Q: What is the target, and where does the binder sit?

A: It is peptide methionine sulfoxide reductase MsrB, which repairs oxidized methionine. The binder, a nanobody, is modelled against a patch of strands and surrounding loops.

Q: Here is the target sequence: MADPKHKSEREWSEELTPQQYHVLREKGTERPFSGEYDEFFEQGEYVCAGCGQKLFASDAKYSSGCGWPAFTRPSMGDAVAEHRDTTHGMIRTEVTCAKCDGHLGHVFPDGPVDQGGLRYCINSAALEFSGDTTDNKGE

And the starting nanobody: EVKLVESGGGLVQPGGSLRLSCAASGSSFGFEYMGWYRQTPGKQRDLVADITLGGYIYYGDSVKGRFTISRDNTKNTVYLQMNSLKPEDTAVYYCYGTNYYRQTYWGQGTQVTVSS

Numbering each chain sequentially, what lines the site?

A: The target presents nonpolar Pro32, Phe33, Trp68, Met90 and Phe108 among charged Arg31, Arg92 and Arg119. Every structure and outcome here is computed, with none measured in an assay.

Q: What happens in the first trial, tyrosine 101 to proline?

A: It is predicted to destabilize the complex severely. In CDR3, Tyr101 lies against target Met90, Arg92 and Phe108, and its backbone hydrogen-bonds to Arg119. Proline yields no reliable pose, perhaps because its ring restricts the backbone and removes the amide hydrogen.

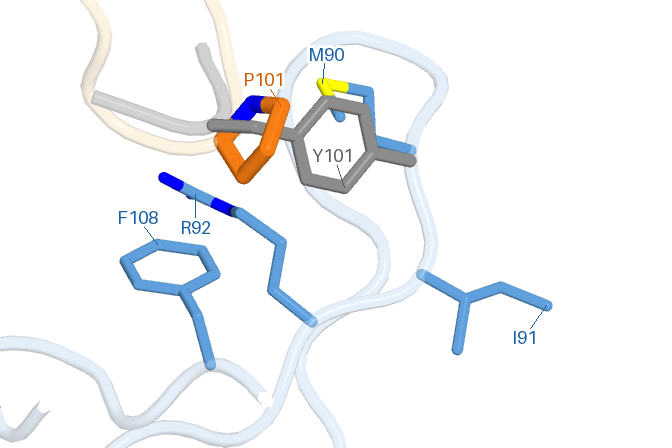
Tyrosine 101 to proline near target Met90, Arg92 and Phe108, with the old side chain gray, the new orange and the target's residues blue. The close-ups each come from a single predicted structure, whose polar contacts are dashed; a bond that most other predictions lack is treated as absent in the text.

Q: And tyrosine 101 to methionine?

A: The modelled interface improves, making this the running best. Methionine loses target Met90 but keeps Arg92, Phe108 and the Arg119 bond. A flexible nonpolar chain may fit here more easily than a ring.

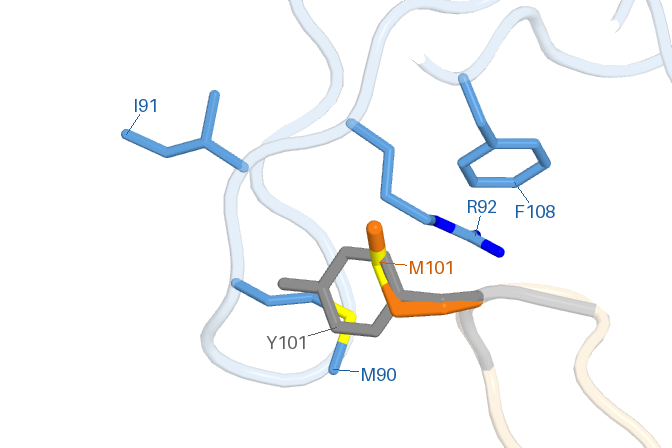
Tyrosine 101 to methionine near target Met90, Arg92 and Phe108.

Q: What about methionine 101 to tyrosine with arginine 102 to tyrosine?

A: The pair is predicted to be highly damaging. Binder Arg102 touches target Trp68, Phe108 and Cys121 and hydrogen-bonds to Thr29. The mutant cannot be placed confidently; adjacent rings might crowd the site.

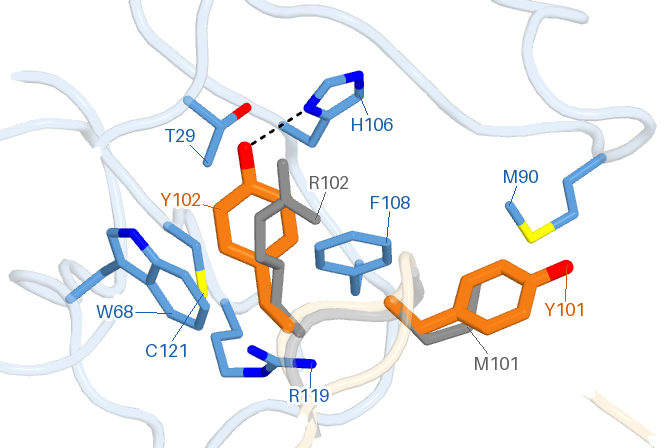
Methionine 101 and arginine 102, each to tyrosine, near target Trp68 and Phe108.

Q: Tyrosine 100 to glycine with arginine 102 to leucine?

A: The modelled interface deteriorates sharply. Binder Tyr100 rests on target His88 and Met90. Both its ring and arginine's polar tip disappear, and with no dependable pose, neither can be blamed alone.

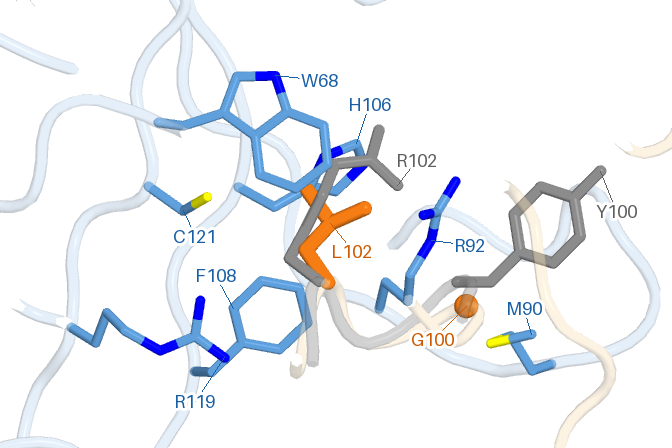
Tyrosine 100 to glycine and arginine 102 to leucine near target Trp68 and Met90.

Q: Tyrosine 33 to isoleucine with tyrosine 100 to tryptophan?

A: These are predicted to destabilize the complex greatly. In CDR1, Tyr33 covers target Arg31 and Pro32, so two contact patches change shape together. No trustworthy pose shows which matters more.

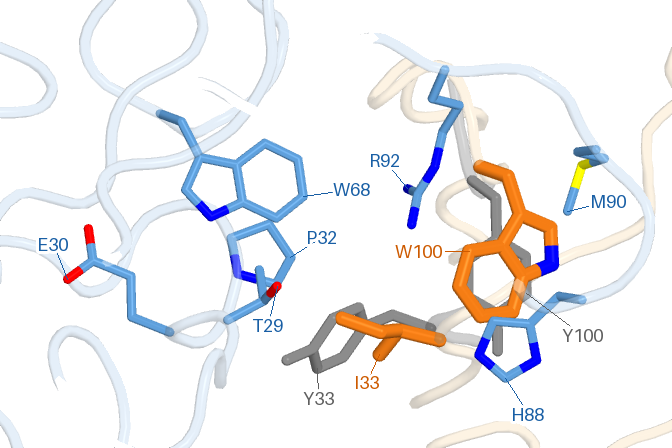
Tyrosine 33 to isoleucine and tyrosine 100 to tryptophan near target Pro32 and His88.

Q: How does tyrosine 100 to phenylalanine fare?

A: It is predicted to be tolerated, with no real change, so Tyr100 stays. Contacts with target His88 and Met90 persist, as does a backbone hydrogen bond to Arg92, suggesting the hydroxyl is dispensable.

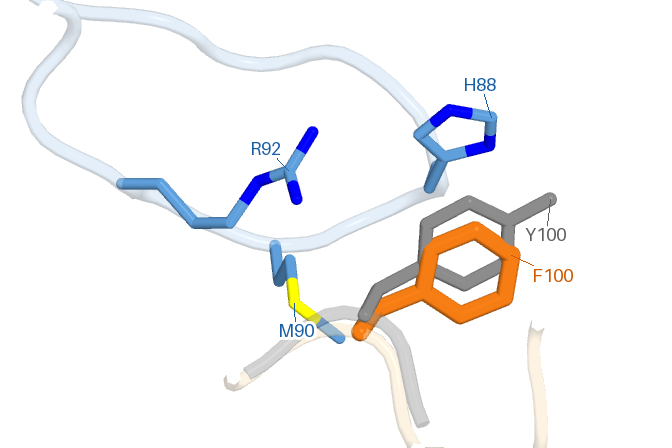
Tyrosine 100 to phenylalanine near target His88, Met90 and Arg92.

Q: And tyrosine 33 to lysine?

A: The predicted damage is severe. The ring over target Arg31 and Pro32 is gone, and no convincing pose emerges. A positive charge beside Arg31 may compound the loss.

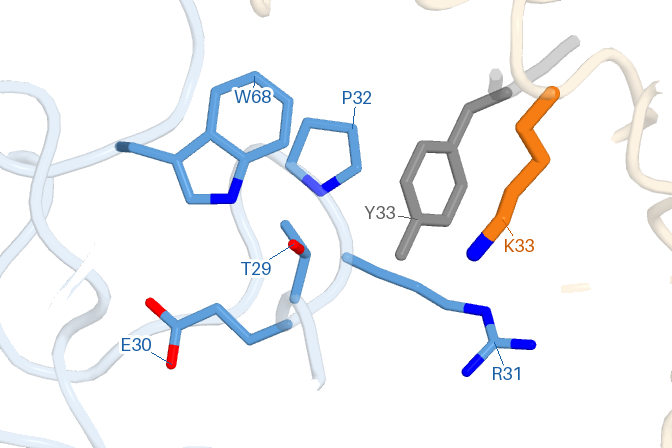
Tyrosine 33 to lysine near target Arg31 and Pro32.

Q: Phenylalanine 29 to tyrosine with tyrosine 33 to phenylalanine?

A: Together they are predicted to stabilize the complex, and both carry forward. Binder residue 29 goes from grazing target Met90 to resting against it. Binder Phe33 keeps target Arg31 and Pro32 and adds Trp68. Either gain could be responsible.

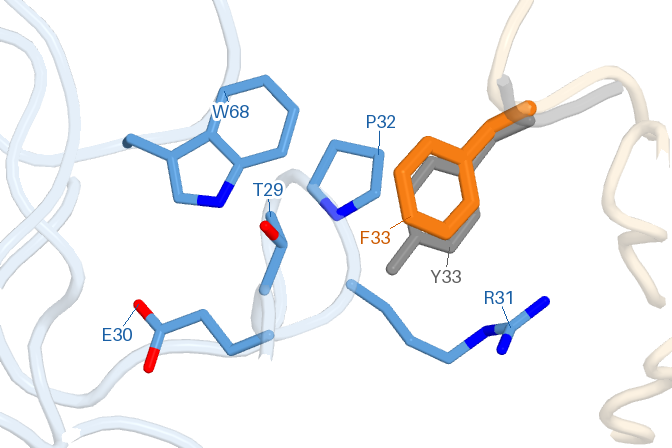
Tyrosine 33 to phenylalanine near target Arg31, Pro32 and Trp68.

Q: What does glutamine 103 to glycine do?

A: The modelled interface deteriorates drastically. Gln103 only brushes target Asp110 and Arg119, so contacts hardly explain why no reliable pose remains. Glycine may make CDR3 too flexible.

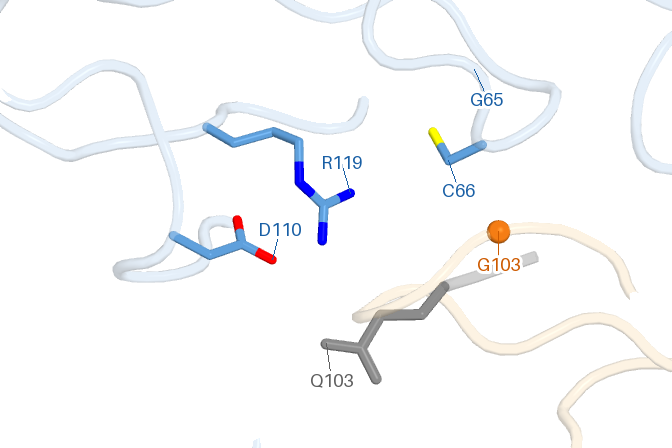
Glutamine 103 to glycine near target Asp110 and Arg119.

Q: And tyrosine 29 to glycine?

A: This mutation is predicted to be damaging. Position 29 loses its hold on target Met90, which apparently outweighs a new contact between binder Tyr100 and target Arg92.

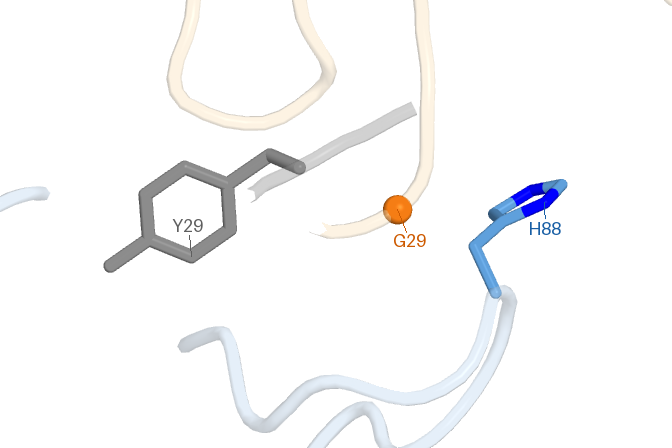
Tyrosine 29 to glycine near target His88, with the old binder overlaid on the new pose.

Q: Tyrosine 100 to tryptophan with threonine 104 to glutamine?

A: The modelled interface deteriorates. Trp100 adds packing against target Arg92, and Gln104 retains threonine's contacts with target Phe33 and Cys66. However, binder Tyr37 leaves target Phe33, and binder Arg102 loses its backbone bond to target Arg119. The extra bulk may displace neighbours.

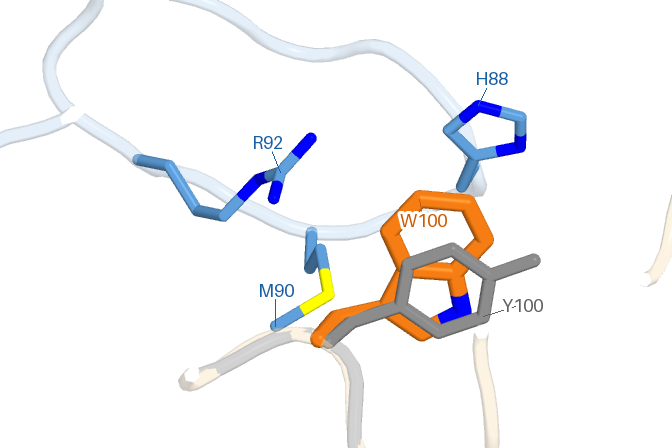
Tyrosine 100 to tryptophan near target His88, Met90 and Arg92.

Q: What about arginine 102 to tyrosine alone?

A: It is predicted to destabilize the complex. The contacts leave this unexplained: tyrosine preserves arginine's packing and hydrogen bonds, adds target His106 and removes a positive charge near target Arg92.

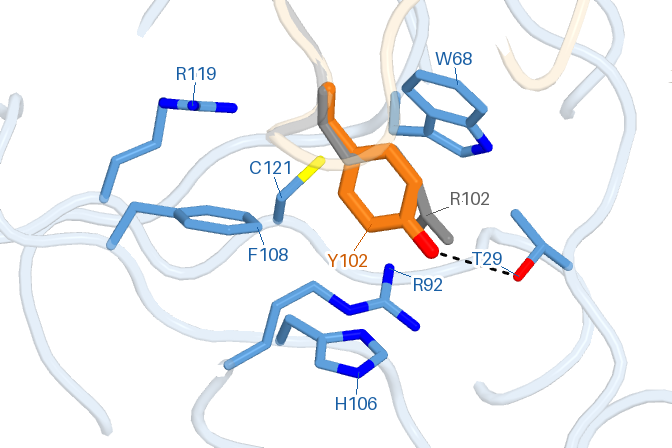
Arginine 102 to tyrosine near target Trp68, Arg92 and His106.

Q: Tyrosine 58 to histidine?

A: Predicted to be advantageous, it joins the running best. Either ring at this CDR2 position lies against target Arg31, so the contacts offer no clear reason. The smaller one may fit better.

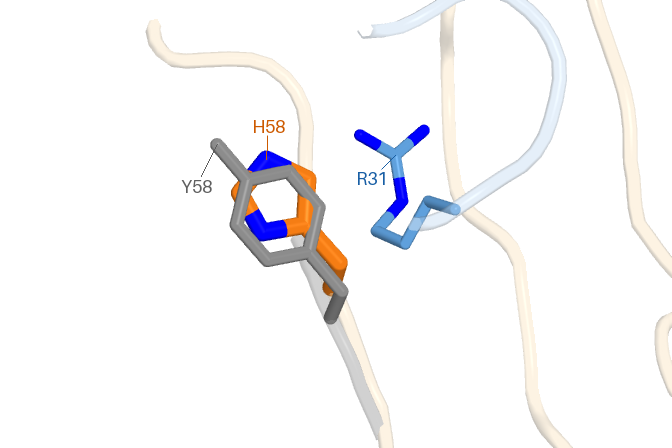
Tyrosine 58 to histidine beside target Arg31.

Q: Asparagine 99 to isoleucine with tyrosine 100 to glycine?

A: The modelled interface deteriorates greatly. Asn99 has no lasting target contact, and isoleucine merely skims target Met90. Gly100 keeps the backbone bond to target Arg92 but gives up His88 and Met90. Despite some gains elsewhere, binder Phe33 also loses target Trp68, and binder Arg102 loses target Thr29. The missing ring plausibly contributes, though this trial does not isolate it.

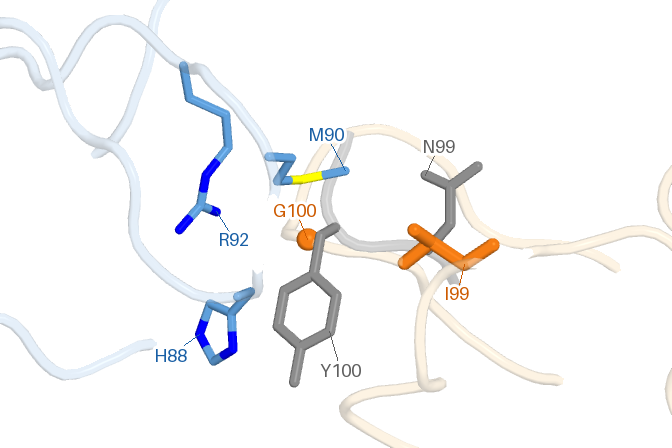
Asparagine 99 to isoleucine and tyrosine 100 to glycine near target His88 and Met90.

Q: And arginine 102 to histidine?

A: It is predicted to be tolerated but neutral, so Arg102 stays. Histidine holds target Trp68, Phe108, Cys121 and Arg119 while losing Thr29. Less repulsion from target Arg92 and a new hydrogen bond from binder Gln103 to target Asp110 may compensate.

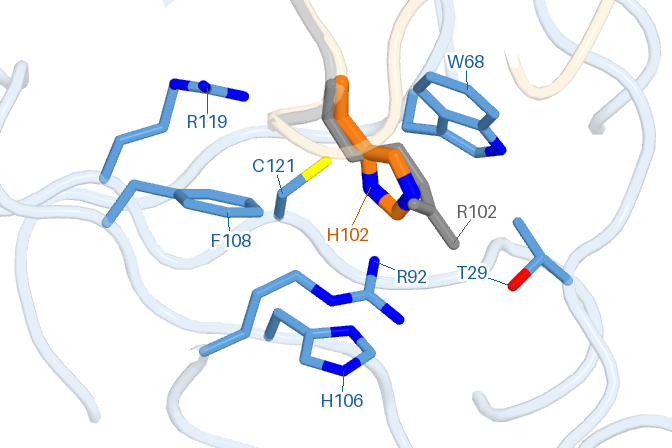
Arginine 102 to histidine near target Thr29, Trp68 and Phe108.

Q: Glycine 30 to proline with threonine 98 to serine?

A: The modelled interface improves, and both enter the running best. Pro30 lightly touches target Met90, where glycine has no steady contact, while Ser98 meets target Trp68 as threonine does. Proline might stiffen CDR1, but either mutation could account for the gain.

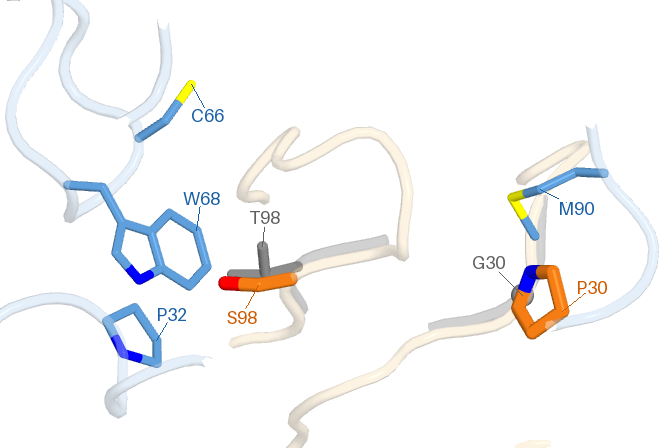
Glycine 30 to proline and threonine 98 to serine near target Trp68 and Met90.

Q: What about glutamate 32 to leucine?

A: It is predicted to be very damaging. Glutamate's faint contact with target Thr29 vanishes, and binder Arg102 stops packing against that threonine while gaining a hydrogen bond to the backbone of target Cys121. These shifts seem too small to explain it; negative charge may help near this arginine-rich site.

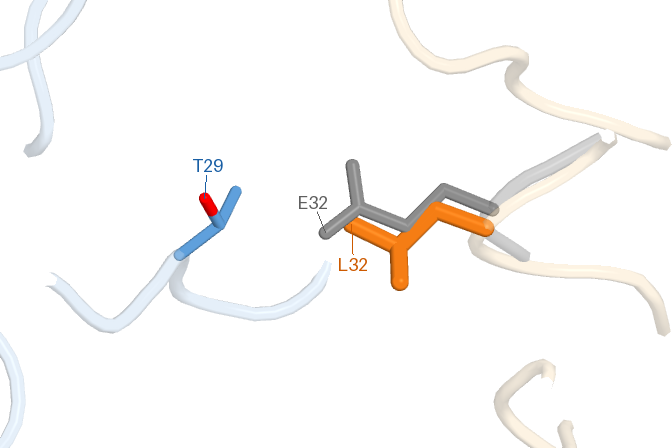
Glutamate 32 to leucine near target Thr29.

Q: Which design is best overall?

A: The one carrying Tyr29, Pro30, Phe33, His58, Ser98 and Met101. Its interface is confidently modelled and predicted to be far better than the starting one.

Its sequence is: EVKLVESGGGLVQPGGSLRLSCAASGSSYPFEFMGWYRQTPGKQRDLVADITLGGYIHYGDSVKGRFTISRDNTKNTVYLQMNSLKPEDTAVYYCYGSNYMRQTYWGQGTQVTVSS

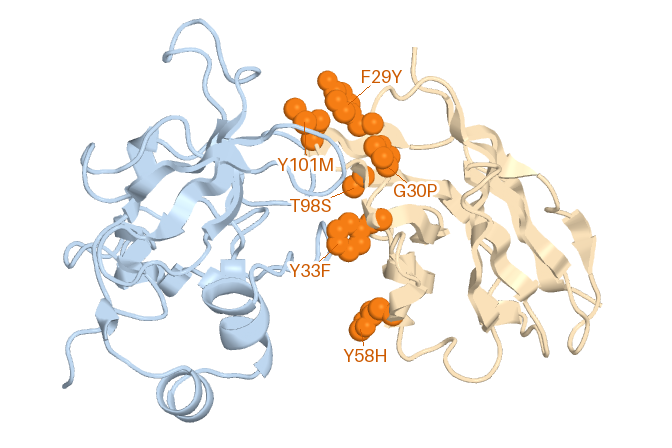
The final complex, with the target pale blue, the binder pale orange and side chains that differ from the start as orange spheres.

Q: What does this target want from a binder?

A: The predictions favor a CDR3 whose backbone hydrogen-bonds to target Arg92 and Arg119. It carries tyrosine or phenylalanine at 100 against target His88 and Met90, methionine at 101 against Arg92 and Phe108, and arginine or histidine at 102 against Trp68, Phe108 and Cys121.

Around that core, the favored design lays binder Phe33 over target Pro32 and Trp68. It meets target Arg31 with a salt bridge from Asp50 and a hydrogen bond from His58, and surrounds target Phe33 with its own Tyr37, Thr104 and Trp106.

In the binder, the predictions disfavor proline at 101, tyrosine at 102, lysine at 33, leucine at 32 and glycine at 29 or 103. Glycine at 100 also looks unfavorable, though it appears only alongside other mutations.